Sequence variants of a minibinder against dihydroxy-acid dehydratase

The target was dihydroxy-acid dehydratase from Halobacteriales, or possibly one domain of it.

Target sequence: MTESFAVGDTFERVTEDVSREDFVRYAGASGDFNPIHYDDPHARDAGYPSVFGQGMFTAGVASALVRETFGLAGLREYDTRFVAQVWPGDTLTTTLEITAVEDAADGTRVEADLVVTNDDGERVVDGGAVAVVE

Starting minibinder sequence: VRVGEVEITVEGDVDPNNADSTEDGYRVKFRFLAPISIAETIENLRRIIEQQPGTEVGAMAKTLLAAYEEPKRELEQ

Co-folded model of the target and the binder:
Amino acid sequence: MTESFAVGDTFERVTEDVSREDFVRYAGASGDFNPIHYDDPHARDAGYPSVFGQGMFTAGVASALVRETFGLAGLREYDTRFVAQVWPGDTLTTTLEITAVEDAADGTRVEADLVVTNDDGERVVDGGAVAVVE
Amino acid sequence: VRVGEVEITVEGDVDPNNADSTEDGYRVKFRFLAPISIAETIENLRRIIEQQPGTEVGAMAKTLLAAYEEPKRELEQ
Repeated sequence: MTESFAVGDTFERVTEDVSREDFVRYAGASGDFNPIHYDDPHARDAGYPSVFGQGMFTAGVASALVRETFGLAGLREYDTRFVAQVWPGDTLTTTLEITAVEDAADGTRVEADLVVTNDDGERVVDGGAVAVVE
Repeated sequence: VRVGEVEITVEGDVDPNNADSTEDGYRVKFRFLAPISIAETIENLRRIIEQQPGTEVGAMAKTLLAAYEEPKRELEQ
């Protein structure tokens, strides 16, 4: 069975209501215990209205769509640029858009742009993925 | 940082004592320099984690390792 990708195809995954508990769980898993991610007084002293998520927490959220779309066996590149904070209560929409499709020796090489947006349509991550599928 | 055919790099300024690393300050990139098996990928990601504790490189490696191991790390979500 051949999966067919075309330039301009889009894929989407929604992650609802990220929470302070999610950030705490991620701190334990990652070792990123910067208190700005779990201690509101510390975050307020730093000039933020509250704690916010780790950038790599969001990269983990976005990777789920990459795995769902391409699988991981053929993954060649994955990158994320962190452009805004993720706040408790945000709903995140991850989108992949196919930007290139070409034949390769071991399958079909596919390039995609990756964006994560919040409830307000603000981008929190820009990035991309490259995979060889089939 | 490179282990075998797996490379993870950070571009930009990451300050572990400053939360604004989510601004325009940095990008974390993962790429393969050549195709390798899932098992080799997992092994190389583990080595990166061991070499890079507490860094964005190590955090990317942990994130990817979890995705590659997903049946073992299934979250109920």

All structures and binding effects described here, however plausible, were computed and not measured.

Trial 1. The double mutation p.Glu23Leu + p.Val28Asn was far inferior by the score to the starting design, which served as the reference. In that design, binder Val28, in the third strand, lay against target Met56 and Phe82 and shared a backbone hydrogen bond with target Thr80, while binder Glu23, in a loop, only grazed target Val83. The variant could not be placed reliably on the target. A polar amide in the nonpolar site of Val28 was a likely cause, although the two mutations were not separated.

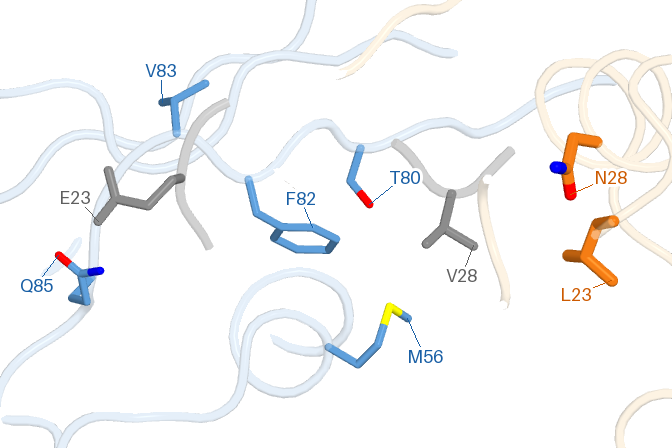
Overlay of p.Glu23Leu + p.Val28Asn near target Met56, Thr80, Phe82 and Val83, with old side chains gray, new ones orange and target residues blue. These views use one predicted model apiece and draw its polar contacts as dashes; the description keeps to bonds found in a majority of the models.

Trial 2. Combining p.Ala19Val + p.Lys29Glu gave a far inferior score. Binder Ala19 had touched target Phe52 from a loop, and binder Lys29, in the third strand, had rested against target Asp79. No dependable complex was predicted for the variant. Glutamate may have been repelled by Asp79, or the branched valine may have crowded Phe52.

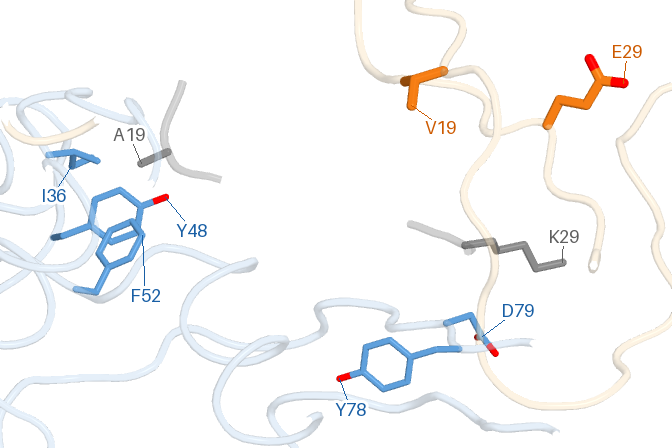
Overlay of p.Ala19Val + p.Lys29Glu near target Tyr48, Phe52, Tyr78 and Asp79.

Trial 3. With p.Ala19Gly + p.Arg27Leu, the score was essentially unchanged, and the reference was kept. Binder Gly19 gave up the contact with target Phe52 and only brushed Tyr48 and Gln85. Binder Arg27 had formed a salt bridge with target Asp79 while lying near the like charge of target Arg81; leucine contacted both, as well as Thr80. Removing an attraction and a repulsion together may have left little net effect.

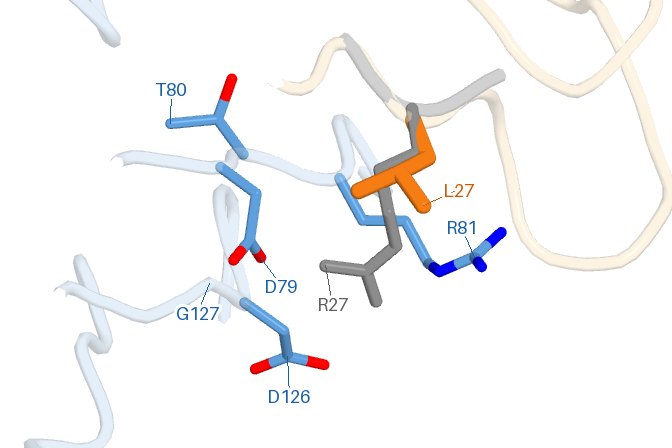
The p.Arg27Leu site beside target Asp79, Thr80 and Arg81.

Trial 4. The single mutation p.Asp20Glu proved far inferior by the score. Binder Asp20, a loop residue, had made only marginal contact with target Tyr48, yet lengthening it by one methylene group left the binder without a credible placement. The contacts did not explain so large an effect.

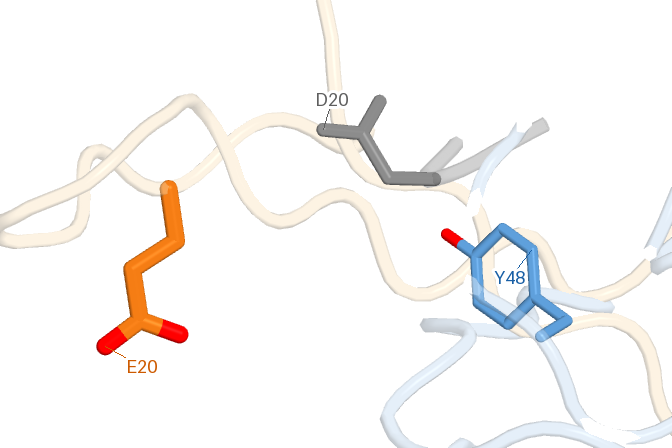
Overlay of p.Asp20Glu beside target Tyr48.

Trial 5. The p.Phe32Val variant was superior by the score and became the reference. Binder Phe32, in the third strand, had lain against target Leu75 and Arg76. Valine kept the contact and the backbone hydrogen bond with Arg76 but no longer reached Leu75, and binder Pro35 eased away from Arg76. Lost contacts did not themselves account for a gain; the preference of β-branched valine for strand geometry may have contributed.

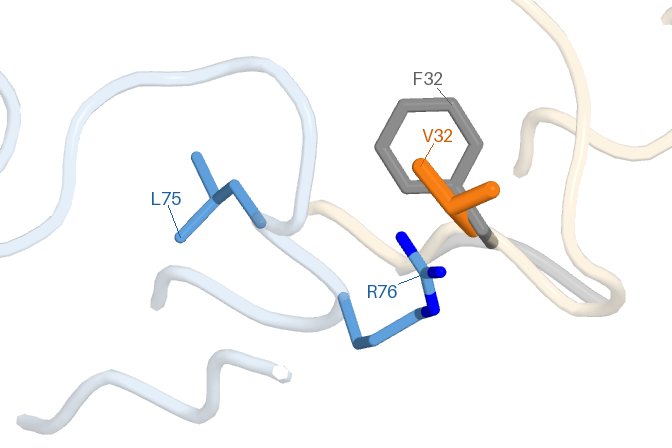
The p.Phe32Val site with target Leu75 and Arg76.

Trial 6. Introducing p.Pro35Ile made the design far inferior by the score to the new reference. Binder Pro35 had only skimmed target Arg76 and Asp106, and the variant had no well-defined position on the target. Since there was little contact to lose, proline may have mattered for restraining the loop that follows the third strand.

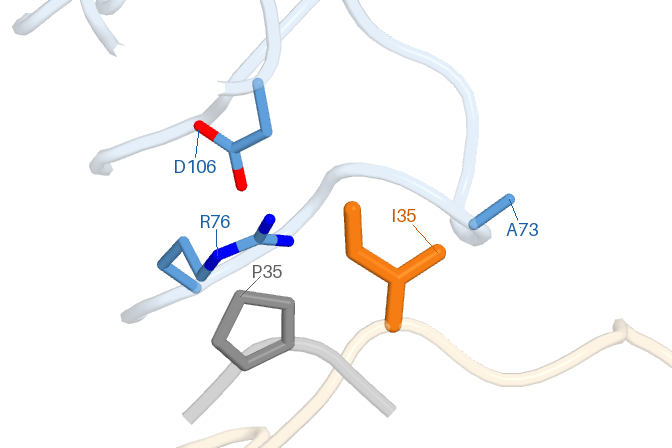
The p.Pro35Ile site near target Ala73, Arg76 and Asp106.

Trial 7. The pair p.Lys29Tyr + p.Ile38Met scored as far inferior. In the reference, binder Lys29 formed a salt bridge with target Glu77 and touched Asp79, while binder Ile38, in the first helix, sat against target Ala73. The modelled complex was too uncertain to show new contacts. Loss of a positive charge beside two acidic residues, or a poorer fit of the helix, could have been responsible.

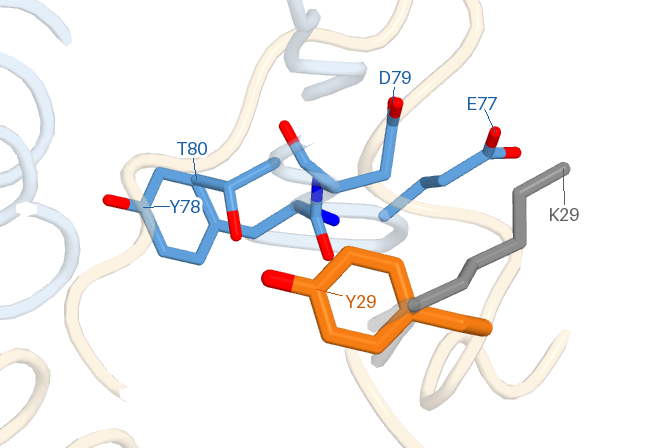
Overlay of p.Lys29Tyr beside target Glu77, Tyr78, Asp79 and Thr80.

Trial 8. The mutation p.Thr22Val left the score about level and was not retained. Binder Thr22 contacted the target loop at Val83 and Ala84, and valine kept both contacts while adding Gln85. The two side chains have nearly the same shape, so the threonine hydroxyl appeared to contribute little in this design.

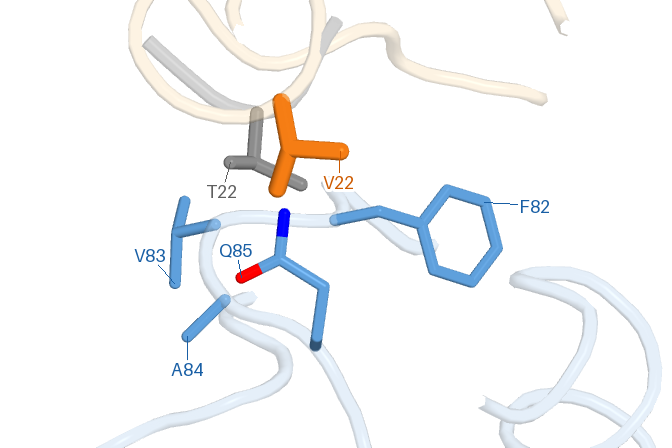
The p.Thr22Val site with target Val83, Ala84 and Gln85.

Trial 9. Applied to the reference carrying Val32, p.Asp20Glu was again far inferior by the score. Binder Asp20 lay just within reach of target Tyr48 and Gln85, and the glutamate variant could not be positioned with confidence. The repeat suggested that a carboxylate on a longer side chain suited this loop poorly, for reasons the contacts did not reveal.

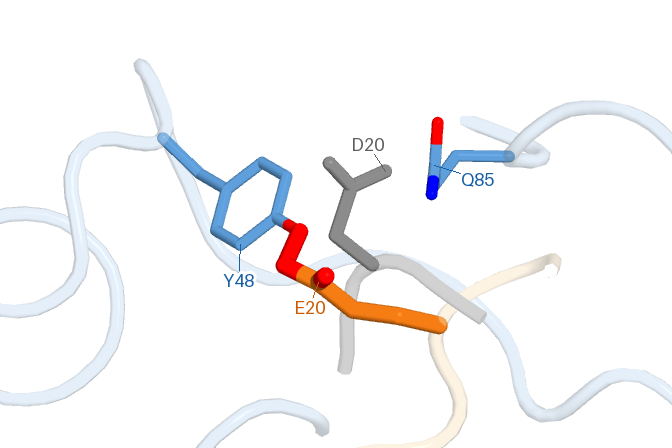
The p.Asp20Glu site with target Tyr48 and Gln85.

Trial 10. By the score, p.Tyr26Thr was comparable to the reference, which stayed in place. Binder Tyr26, in the third strand, both leaned on target Phe82 and shared a backbone hydrogen bond with it. Threonine preserved only the hydrogen bond, and binder Glu56 no longer lay near the like charge of target Asp32. The ring thus seemed dispensable while the backbone pairing persisted, although reduced repulsion may have offset its loss.

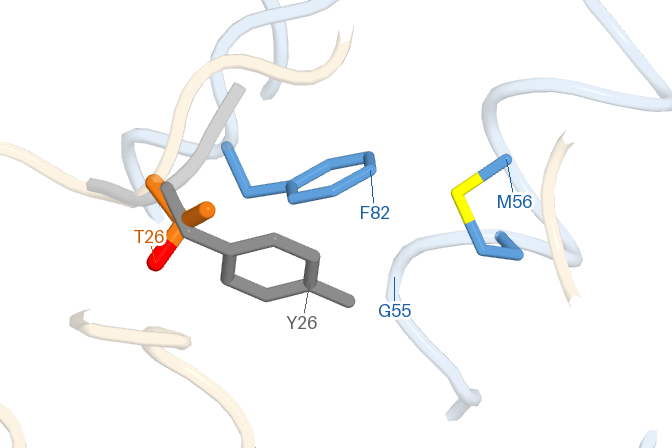
The p.Tyr26Thr site with target Gly55, Met56 and Phe82.

Trial 11. The p.Asp24Asn variant was neither superior nor inferior by the score and was set aside. Binder Asp24, in a loop, had a backbone hydrogen bond to target Arg81, whereas asparagine made no persistent contact. The salt bridge between binder Glu70 and target Arg67 also disappeared. Neither interaction appeared essential.

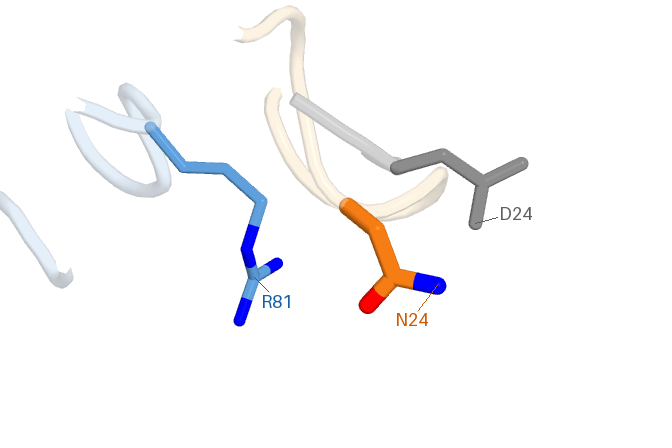
The p.Asp24Asn site beside target Arg81.

Trial 12. The mutation p.Met60Ile made no appreciable difference to the score and was not carried forward. Binder Met60, in the second helix, reached target Met56 and Tyr78, but the shorter isoleucine reached only Met56. Binder Ala59 shifted from target Met56 to Ser30, binder Thr63 met target Tyr26, and binder Asn18 gained a backbone hydrogen bond to target Tyr48. Binder Lys62 lost its hydrogen bond to target Ser30, and binder Glu56 moved clear of target Asp32. These gains and losses apparently balanced.

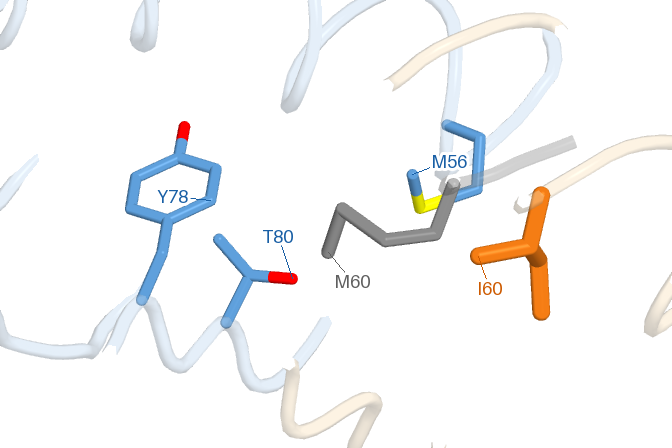
The p.Met60Ile site with target Met56, Tyr78 and Thr80.

Trial 13. With p.Pro71Glu, the design was superior by the score and replaced the reference. Binder Pro71, in the second helix, had scarcely reached target Arg67. Glutamate formed a salt bridge with that arginine, lay against target Leu72 and hydrogen-bonded to its backbone. Binder Glu74 also gained a salt bridge with Arg67. The benefit probably reflected this charge pairing, perhaps aided by a more regular helix, since proline lacks the amide hydrogen needed for helical hydrogen bonding.

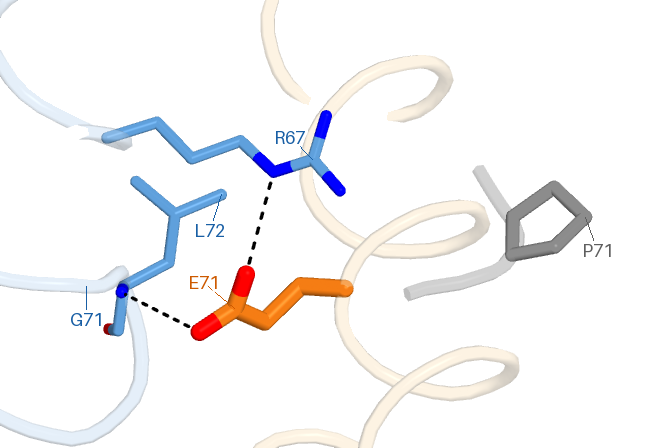
Overlay of p.Pro71Glu near target Arg67, Gly71 and Leu72.

Trial 14. The score for p.Val28Tyr was far inferior to that of the updated reference. Binder Val28 had contacted target Met56 and paired through its backbone with target Thr80; with tyrosine, no trustworthy arrangement emerged. The ring was probably too large for the site. Together with the asparagine variant of trial 1, this pointed to a need for a compact, nonpolar side chain.

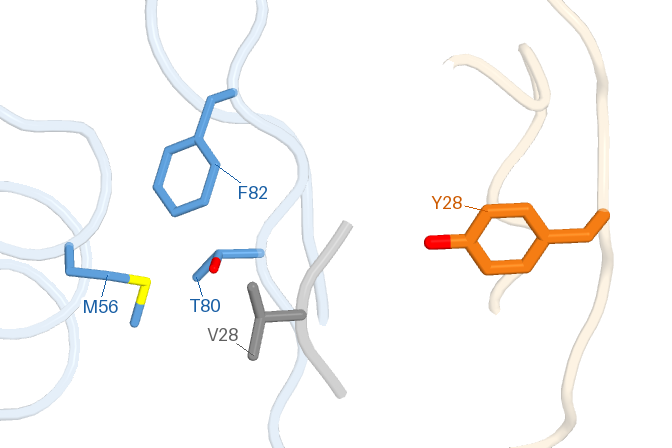
Overlay of p.Val28Tyr near target Met56, Thr80 and Phe82.

Trial 15. The p.Tyr26Phe variant scored on a par with the reference and was not adopted. Binder Phe26 reproduced both the backbone hydrogen bond and the packing that tyrosine had made with target Phe82. The hydroxyl group seemed unnecessary, consistent with the tolerance of threonine at this position.

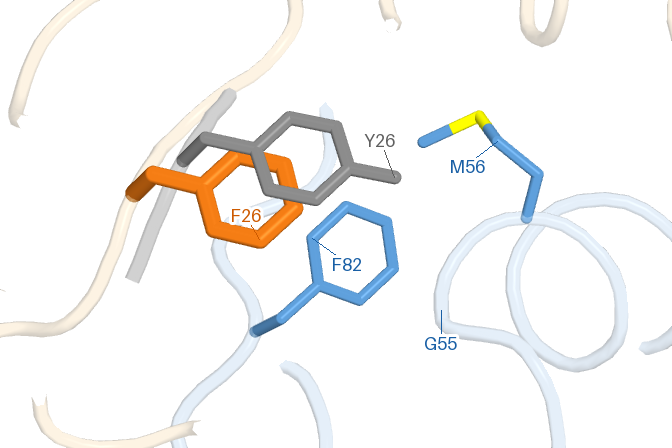
The p.Tyr26Phe site with target Gly55, Met56 and Phe82.

Trial 16. Together, p.Asp20Phe + p.Glu56Asp gave about the same score, and neither was kept. Binder Asp20 had no lasting target contact in this reference, whereas phenylalanine settled among target Phe52, Phe82, Val83, Ala84 and Gln85. Binder Asp56 avoided the approach of Glu56 to target Asp32 and only grazed target Met56. The salt bridge from binder Lys29 to target Glu77 was lost. More nonpolar contact therefore brought no net predicted benefit, and the tolerance of phenylalanine argued against size alone as the problem with Glu20.

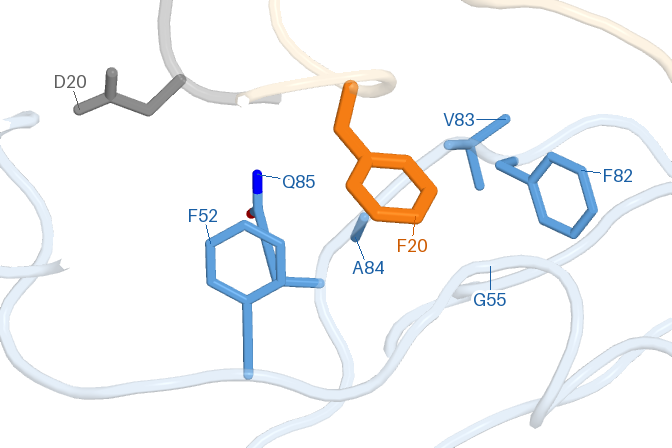
Overlay of p.Asp20Phe near target Phe52, Phe82, Val83, Ala84 and Gln85.

Trial 17. The mutation p.Glu23Ser was neutral by the score, leaving the reference unchanged. Neither glutamate nor serine at this binder loop position held a steady contact with the target. This tolerance suggested, without proving, that the result of trial 1 owed more to position 28.

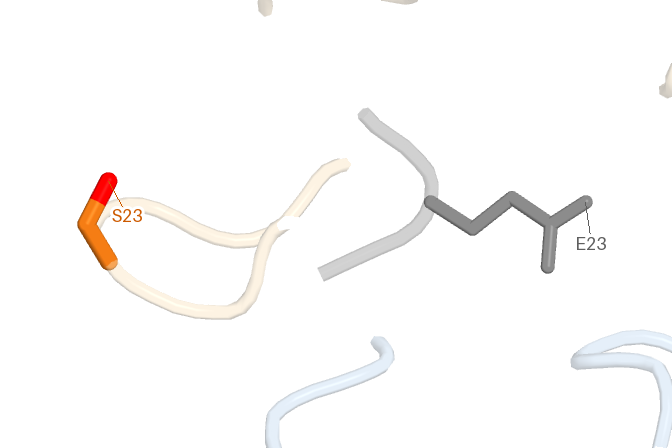
Overlay of p.Glu23Ser, with no target residue near enough to be drawn.

Trial 18. The combination p.Phe30Asp + p.Ile36Val was far inferior by the score. Binder Phe30, in the third strand, had covered target Leu75 and Tyr78 and shared a backbone hydrogen bond with Tyr78, while binder Ile36 had only brushed target Ala73. The prediction gave no reliable complex. Exchanging an aromatic ring for a charge on a nonpolar surface was the more likely cause, though it was not tested alone.

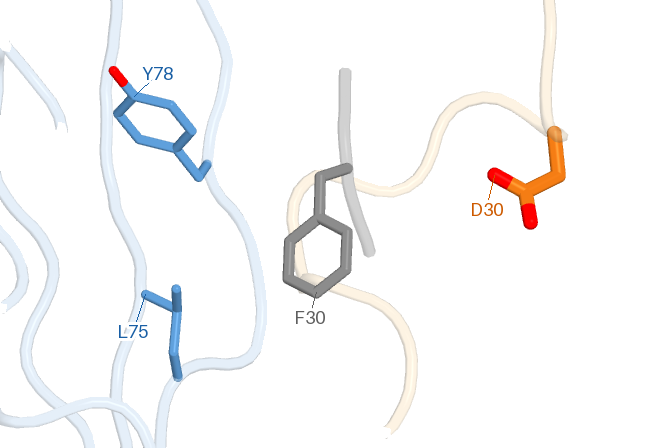
Overlay of p.Phe30Asp near target Leu75 and Tyr78.

Trial 19. The pair p.Asp20Ser + p.Glu56Leu was superior by the score, and both mutations entered the reference. Unlike the aspartate it replaced, binder Ser20 hydrogen-bonded to target Asp32 and touched Asn34. Binder Leu56 made no stable contact but removed the negative charge that Glu56 had held near Asp32. Binder Thr22 gained contacts with target Ile36 and Phe52, and binder Asp24 with target Val83, while binder Lys29 lost its salt bridge to target Glu77. Fewer acidic groups and a new hydrogen bond plausibly suited the region around Asp32, but neither mutation could be credited alone.

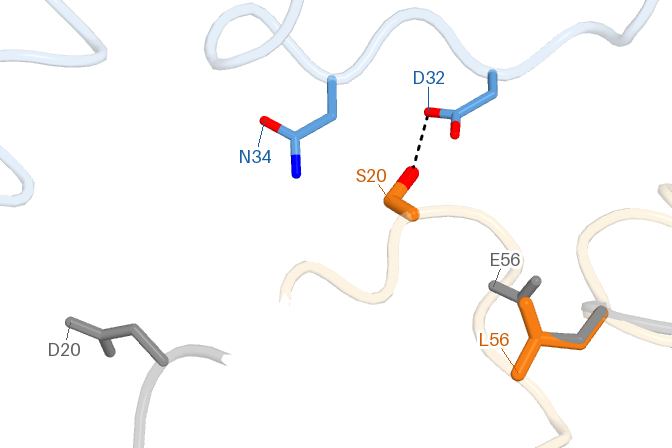
Overlay of p.Asp20Ser + p.Glu56Leu near target Asp32 and Asn34.

The best design of the series carried p.Asp20Ser + p.Phe32Val + p.Glu56Leu + p.Pro71Glu. It was far superior by the score to the starting design, and its interface was predicted with confidence.

Final minibinder sequence: VRVGEVEITVEGDVDPNNASSTEDGYRVKFRVLAPISIAETIENLRRIIEQQPGTLVGAMAKTLLAAYEEEKRELEQ

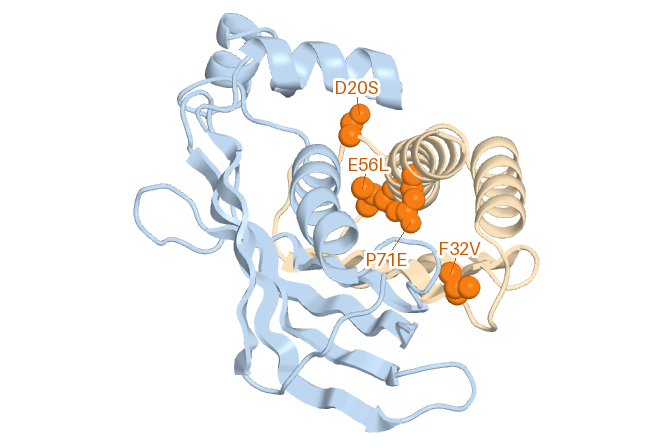
The whole final complex, with the target pale blue, the binder pale orange and side chains that differ from the start as orange spheres.

Overall, the predictions favored a binder strand paired with a target strand, with backbone hydrogen bonds from binder positions 26, 28, 30 and 32 to target Phe82, Thr80, Tyr78 and Arg76, respectively. Along this strand, they favored a compact nonpolar residue at 28 against target Met56, probably an aromatic one at 30 against target Leu75 and Tyr78, and valine over phenylalanine at 32. Position 26 accepted tyrosine, phenylalanine or threonine. The intervening binder residues Arg27, Lys29 and Arg31 faced the acidic target residues Glu77 and Asp79, although individual salt bridges could be lost without evident cost.

In the binder's second helix, the predictions accepted methionine or isoleucine at 60 against target Met56 and favored glutamate at 71, which joined binder Glu74 in pairing with target Arg67. Around target Asp32, they favored the uncharged combination of binder Ser20 and Leu56. Binder loop positions 22, 23 and 24 tolerated valine, serine and asparagine, respectively.

The changes most clearly disfavored for predicted binding were glutamate at binder position 20, tyrosine at 28 and isoleucine in place of Pro35. Asparagine at 28, aspartate at 30 and glutamate or tyrosine at 29 also appeared best avoided, although each was seen only alongside a second mutation.